Client: What is the target?

Consultant: A TorD/DmsD family molecular chaperone from Deferribacterales, possibly just one domain of it. The site spans several helices, a short strand and nearby loops.

Client: The target sequence is: MDYIKVNVISHILSVFFYDPKDIFADESEELFKEYEEVIRDYGSEYLDVFKNIKNSFYQLDLEELRVDYAKLFVGPFKLLAYPYGSVYLEEEKLLNGITTKEVEKLYLRANLELSDVKNVTADHIAVELEFISYMAHKLSENSNDNESLEILSEFIEKYYRPFASQLSKDIIKNAETEFYKNIGKMLELFTESLSNLDLSKKY

My starting nanobody is: QVQLQESGGGLVQPGGSLRLSCAASGTLLYVSSLGWYRQAPGKERELVASITPFSLISYAESVEGRFTISRDNVKNTLYLQMNSLKPEDTAMYYCRDLLTGSWGQGTQVTVSS

Consultant: Numbering runs sequentially along each chain, without an antibody scheme. All structures and outcomes here are computed, not measured. Each candidate is built on, and compared with, the best design so far.

Client: If I introduce Y59D in CDR2 and L98K in CDR3, does predicted binding go down?

Consultant: Yes, it drops sharply. D59 gains a backbone hydrogen bond to target N111, but position 98 loses its own to target N7, and binder Y37 loses its bond to target E141. Neither swap can be blamed individually.

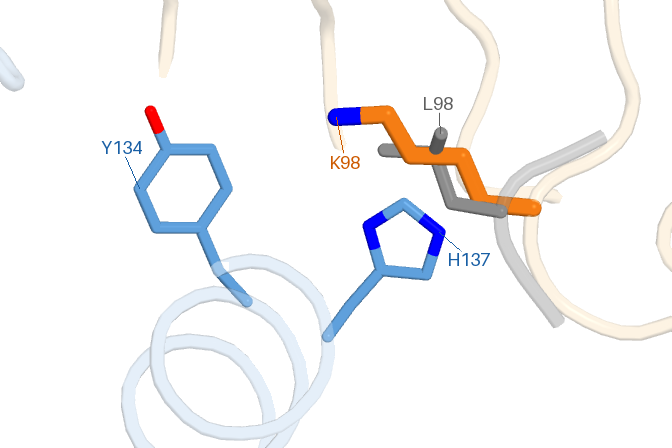
L98K near target Y134 and H137, with the old side chain gray, the new one orange and target residues blue. Throughout, dashed lines are the polar contacts of just the one model drawn; the discussion ignores those that don't recur across predictions.

Client: Up, down or flat: predicted binding after F54W in CDR2?

Consultant: Flat. Tryptophan keeps phenylalanine's packing, including against target Y18, K118 and V120, so the larger ring seems to fit without adding much. F54 stays.

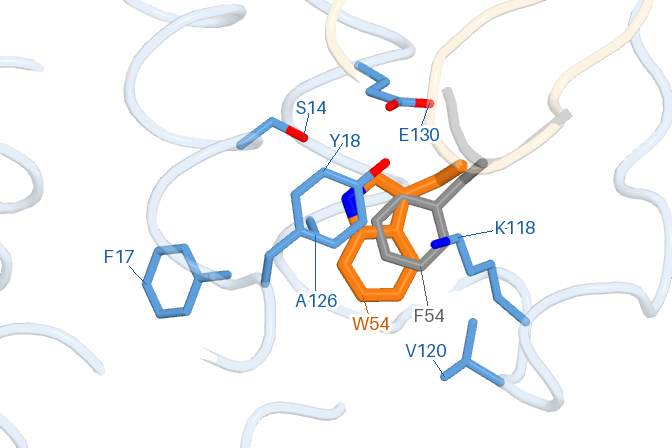
F54W amid target Y18, K118, V120 and E130.

Client: Tell me if S58G in CDR2 compromises binding.

Consultant: It doesn't; predicted binding strengthens, so G58 is carried forward. Serine's hydrogen bond to target Y134 goes, and glycine only grazes target N111 and L112, while binder Y30 gains a bond to the target's I23 backbone. Glycine's small size or flexibility may help the loop settle.

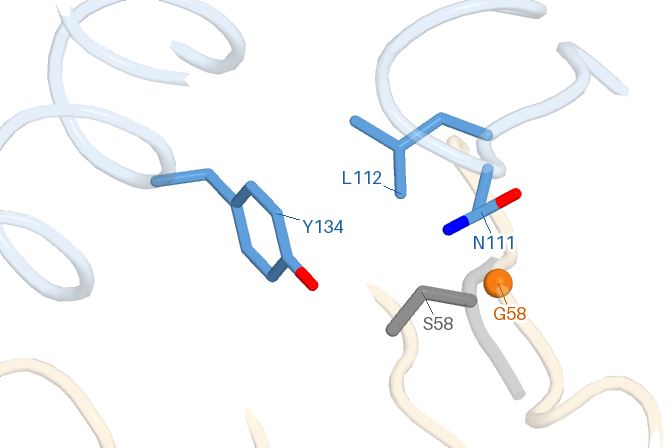
S58G beside target N111, L112 and Y134.

Client: If I drop S32A, in CDR1, from the panel, would I miss a better binder?

Consultant: No, it is predicted to bind about the same, so S32 stays. Both residues merely brush target H11, suggesting the hydroxyl contributes little.

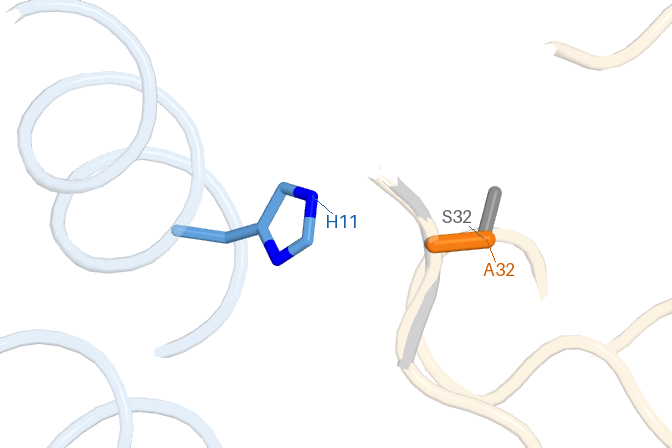
S32A near target H11.

Client: Is the F54P candidate predicted to bind more strongly?

Consultant: No, more weakly. Proline still meets target Y18, A126 and E130, but no longer reaches K118, V120 or V127. Lacking a backbone NH, it also loses the hydrogen bond to E130. Either loss could matter.

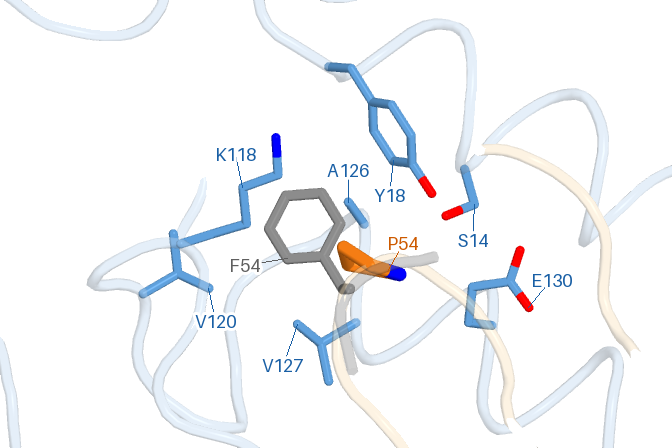
F54P with target Y18, K118, V120, V127 and E130.

Client: If I introduce L98Q, does binding go down?

Consultant: No, the prediction goes up, and Q98 joins the best design so far. Like leucine, glutamine rests against target H137 and bonds to N7 through its backbone, so local contacts don't explain the gain. Elsewhere, binder L28 picks up target E30 and L31, and binder S33 bonds to target H11.

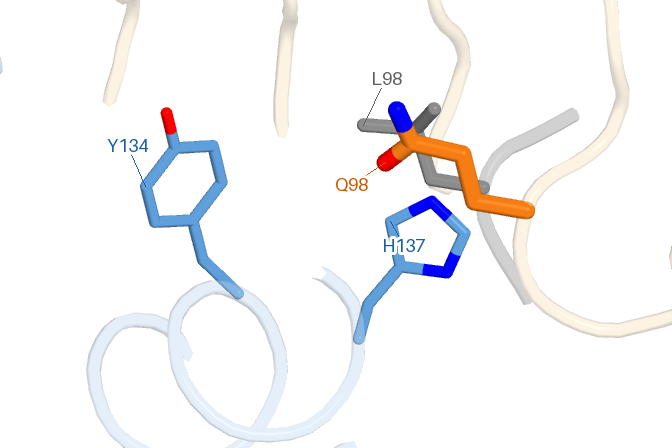
L98Q beside target Y134 and H137.

Client: Up, down or flat after L28I in CDR1 with S55G in CDR2?

Consultant: Down, by prediction. I28 keeps target L31 but loses E27 and E30. G55 retains its backbone pairing with target S115, but gives up serine's hydrogen bonds to Y18 and E130 and its contact with V127. Both positions shed contacts, so either could be responsible.

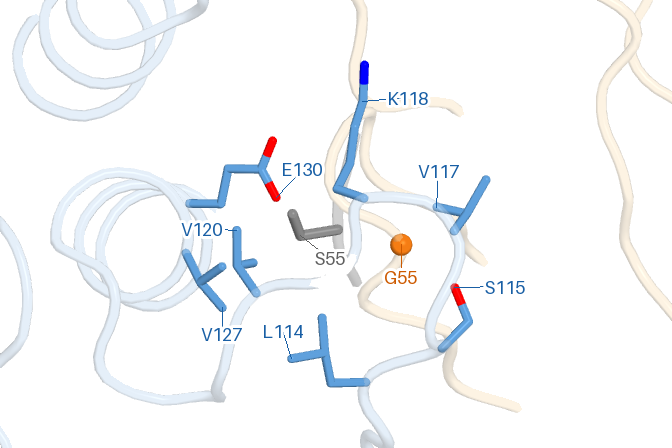
S55G near target S115, V127 and E130.

Client: Tell me if Y30K in CDR1 with T52I in CDR2 compromises binding.

Consultant: Yes, predicted binding is weaker. Tyrosine lay against target I23 and bonded to its backbone; lysine instead bonds to the D22 backbone and forms a salt bridge with E27. Isoleucine adds packing on target L112 and Y134 but cannot supply threonine's hydroxyl bond to E130. The new contacts apparently don't repay the losses.

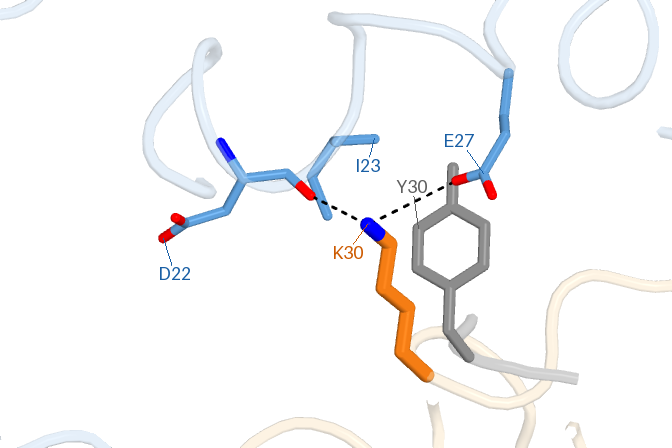
Y30K with target D22, I23 and E27.

Client: Would leaving out F54R mean missing a better binder?

Consultant: No, modelled binding is about the same, so F54 remains. Arginine keeps the packing on target Y18 and K118 and the backbone bond to E130. Its new salt bridge with D22 may be offset by the nearby positive charge of K118.

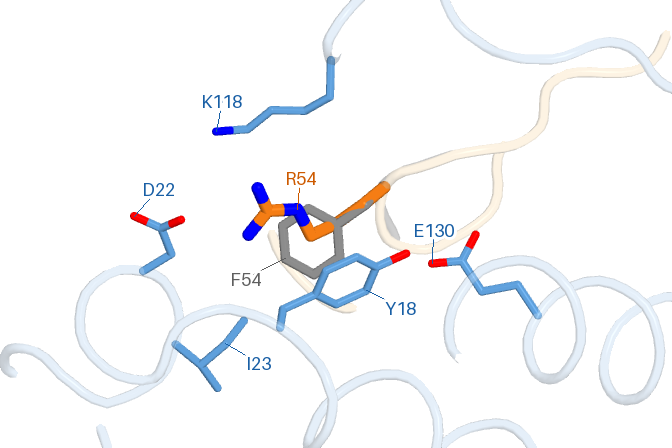
F54R among target Y18, D22, K118 and E130.

Client: Is R96T, in CDR3, predicted to bind more strongly?

Consultant: No, it appears comparable, and R96 stays. Arginine's salt bridge with target E141 disappears, and threonine finds no lasting contact. That bridge seems dispensable, perhaps because water competes well for such charges.

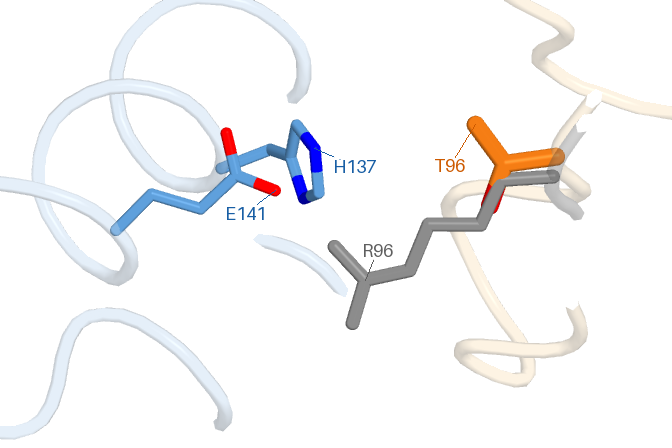
R96T near target H137 and E141.

Client: If I introduce L56T in CDR2, does binding go down?

Consultant: Yes, the predicted drop is large. Leucine nestles among target Y107, L114, V127, E130 and F131, whereas threonine packs only against L112. A shorter, polar side chain probably leaves this largely hydrophobic pocket unfilled.

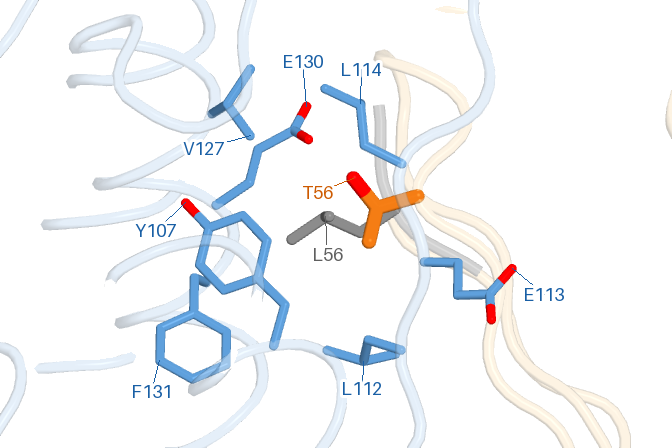
L56T with target Y107, L112, L114, V127 and F131.

Client: Up, down or flat after S50L with S55R, both in CDR2?

Consultant: Predicted binding is down. L50 touches target Y134 as serine did. R55 loses the hydrogen bond to target Y18 but reaches L114, K118 and V120. Meanwhile, binder S33 and P53 lose target H11. The added bulk may shift the binder, though I can't say through which swap.

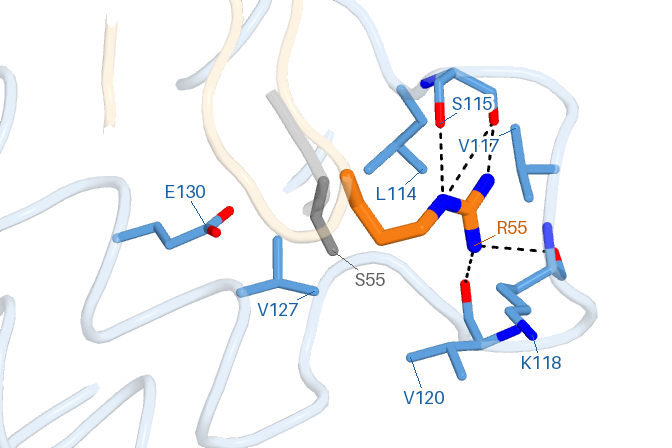
S55R among target L114, S115, K118 and V120.

Client: Tell me if G58N compromises binding.

Consultant: Yes, severely, in the prediction. Asparagine turns glycine's glancing contact into a hydrogen bond with the target's N111 backbone, yet binder L28 loses target E30 and L31, and binder S33 loses H11. With serine also trailing glycine, I infer that a side chain here disturbs the overall fit.

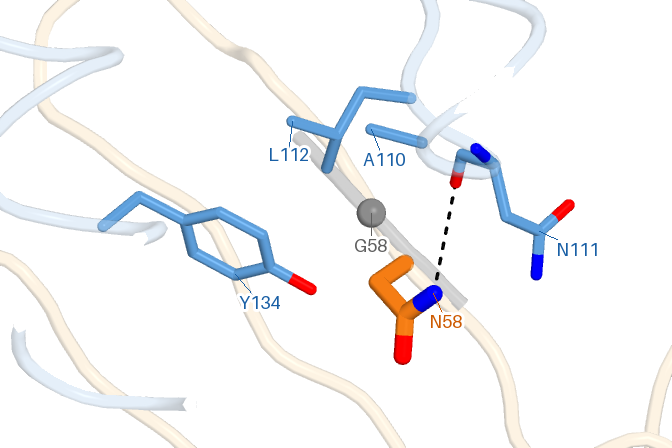
G58N beside target N111, L112 and Y134.

Client: Would leaving out S32K with I57R, in CDR2, mean missing a better binder?

Consultant: Yes, keep both; predicted binding improves, making this the best design so far. Where serine only skimmed target H11, K32 forms a salt bridge with E34. R57 keeps isoleucine's backbone pairing with target E113 and adds packing against it. Positive charge plausibly suits these acidic neighbours, but neither swap can take sole credit.

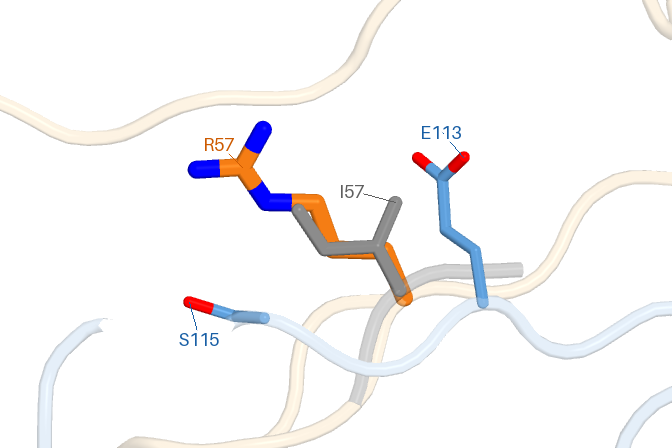
I57R beside target E113 and S115.

Client: Is the reversion Q98L predicted to bind more strongly?

Consultant: No, it appears comparable, so Q98 stays. Both residues contact target H137 and make the backbone bond to N7. Glutamine's earlier advantage seems to depend on the surrounding sequence.

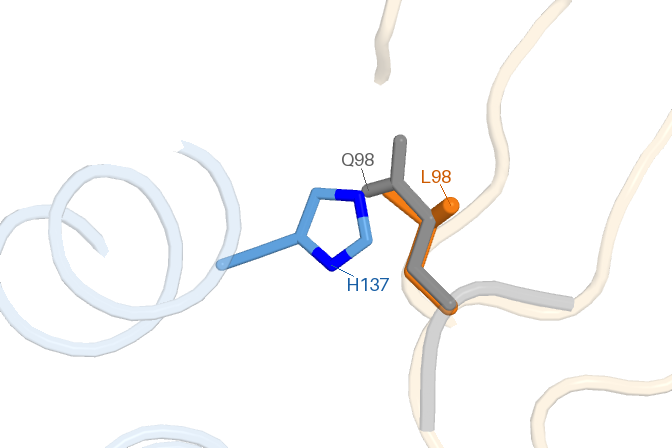
Q98L against target H137.

Client: If I introduce L28I alone, does binding go down?

Consultant: No, the prediction holds steady, and L28 stays. Either hydrophobic side chain lies against target E30, L31 and E34. That casts suspicion on S55G in the earlier pair, although the background has since changed.

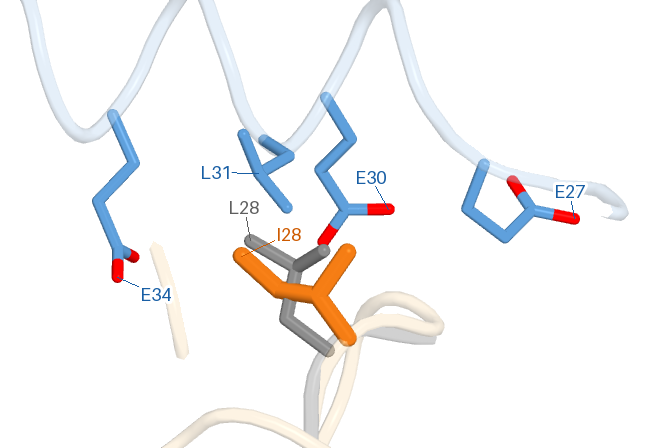
L28I near target E27, E30, L31 and E34.

Client: Which design is best overall?

Consultant: The one carrying S32K, I57R, S58G and L98Q. It is predicted to bind far better than the start, with a confidently modelled interface.

Its sequence is: QVQLQESGGGLVQPGGSLRLSCAASGTLLYVKSLGWYRQAPGKERELVASITPFSLRGYAESVEGRFTISRDNVKNTLYLQMNSLKPEDTAMYYCRDQLTGSWGQGTQVTVSS

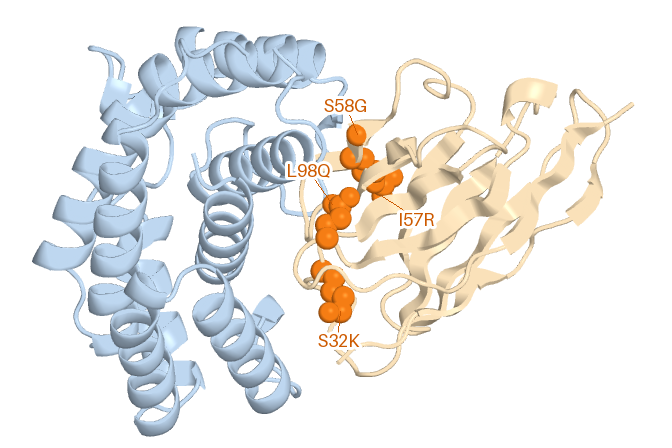
The final complex, with the target pale blue, the binder pale orange and side chains that differ from the start as orange spheres.

Client: So what does this target want from a binder?

Consultant: The predictions favor a CDR2 that pairs its backbone with the target from N111 to S115, with hydrophobic L56 filling the pocket by target Y107, L114 and F131, and glycine at 58. Binder position 54 does best with a large side chain reaching target Y18 and K118, aromatic or not.

On evidence from paired swaps, they also favor positive charges at binder positions 32 and 57, near target E34 and E113, the small hydroxyl residues T52 and S55 near target E130, and aromatic Y30 against target I23. Position 28 accepts leucine or isoleucine, 98 accepts glutamine or leucine, and the salt bridge from 96 looks optional.

They argue against threonine at 56, asparagine at 58, proline at 54, and Y59D combined with L98K. An extra hydrogen bond or salt bridge is no guarantee of better predicted binding if the fit suffers elsewhere.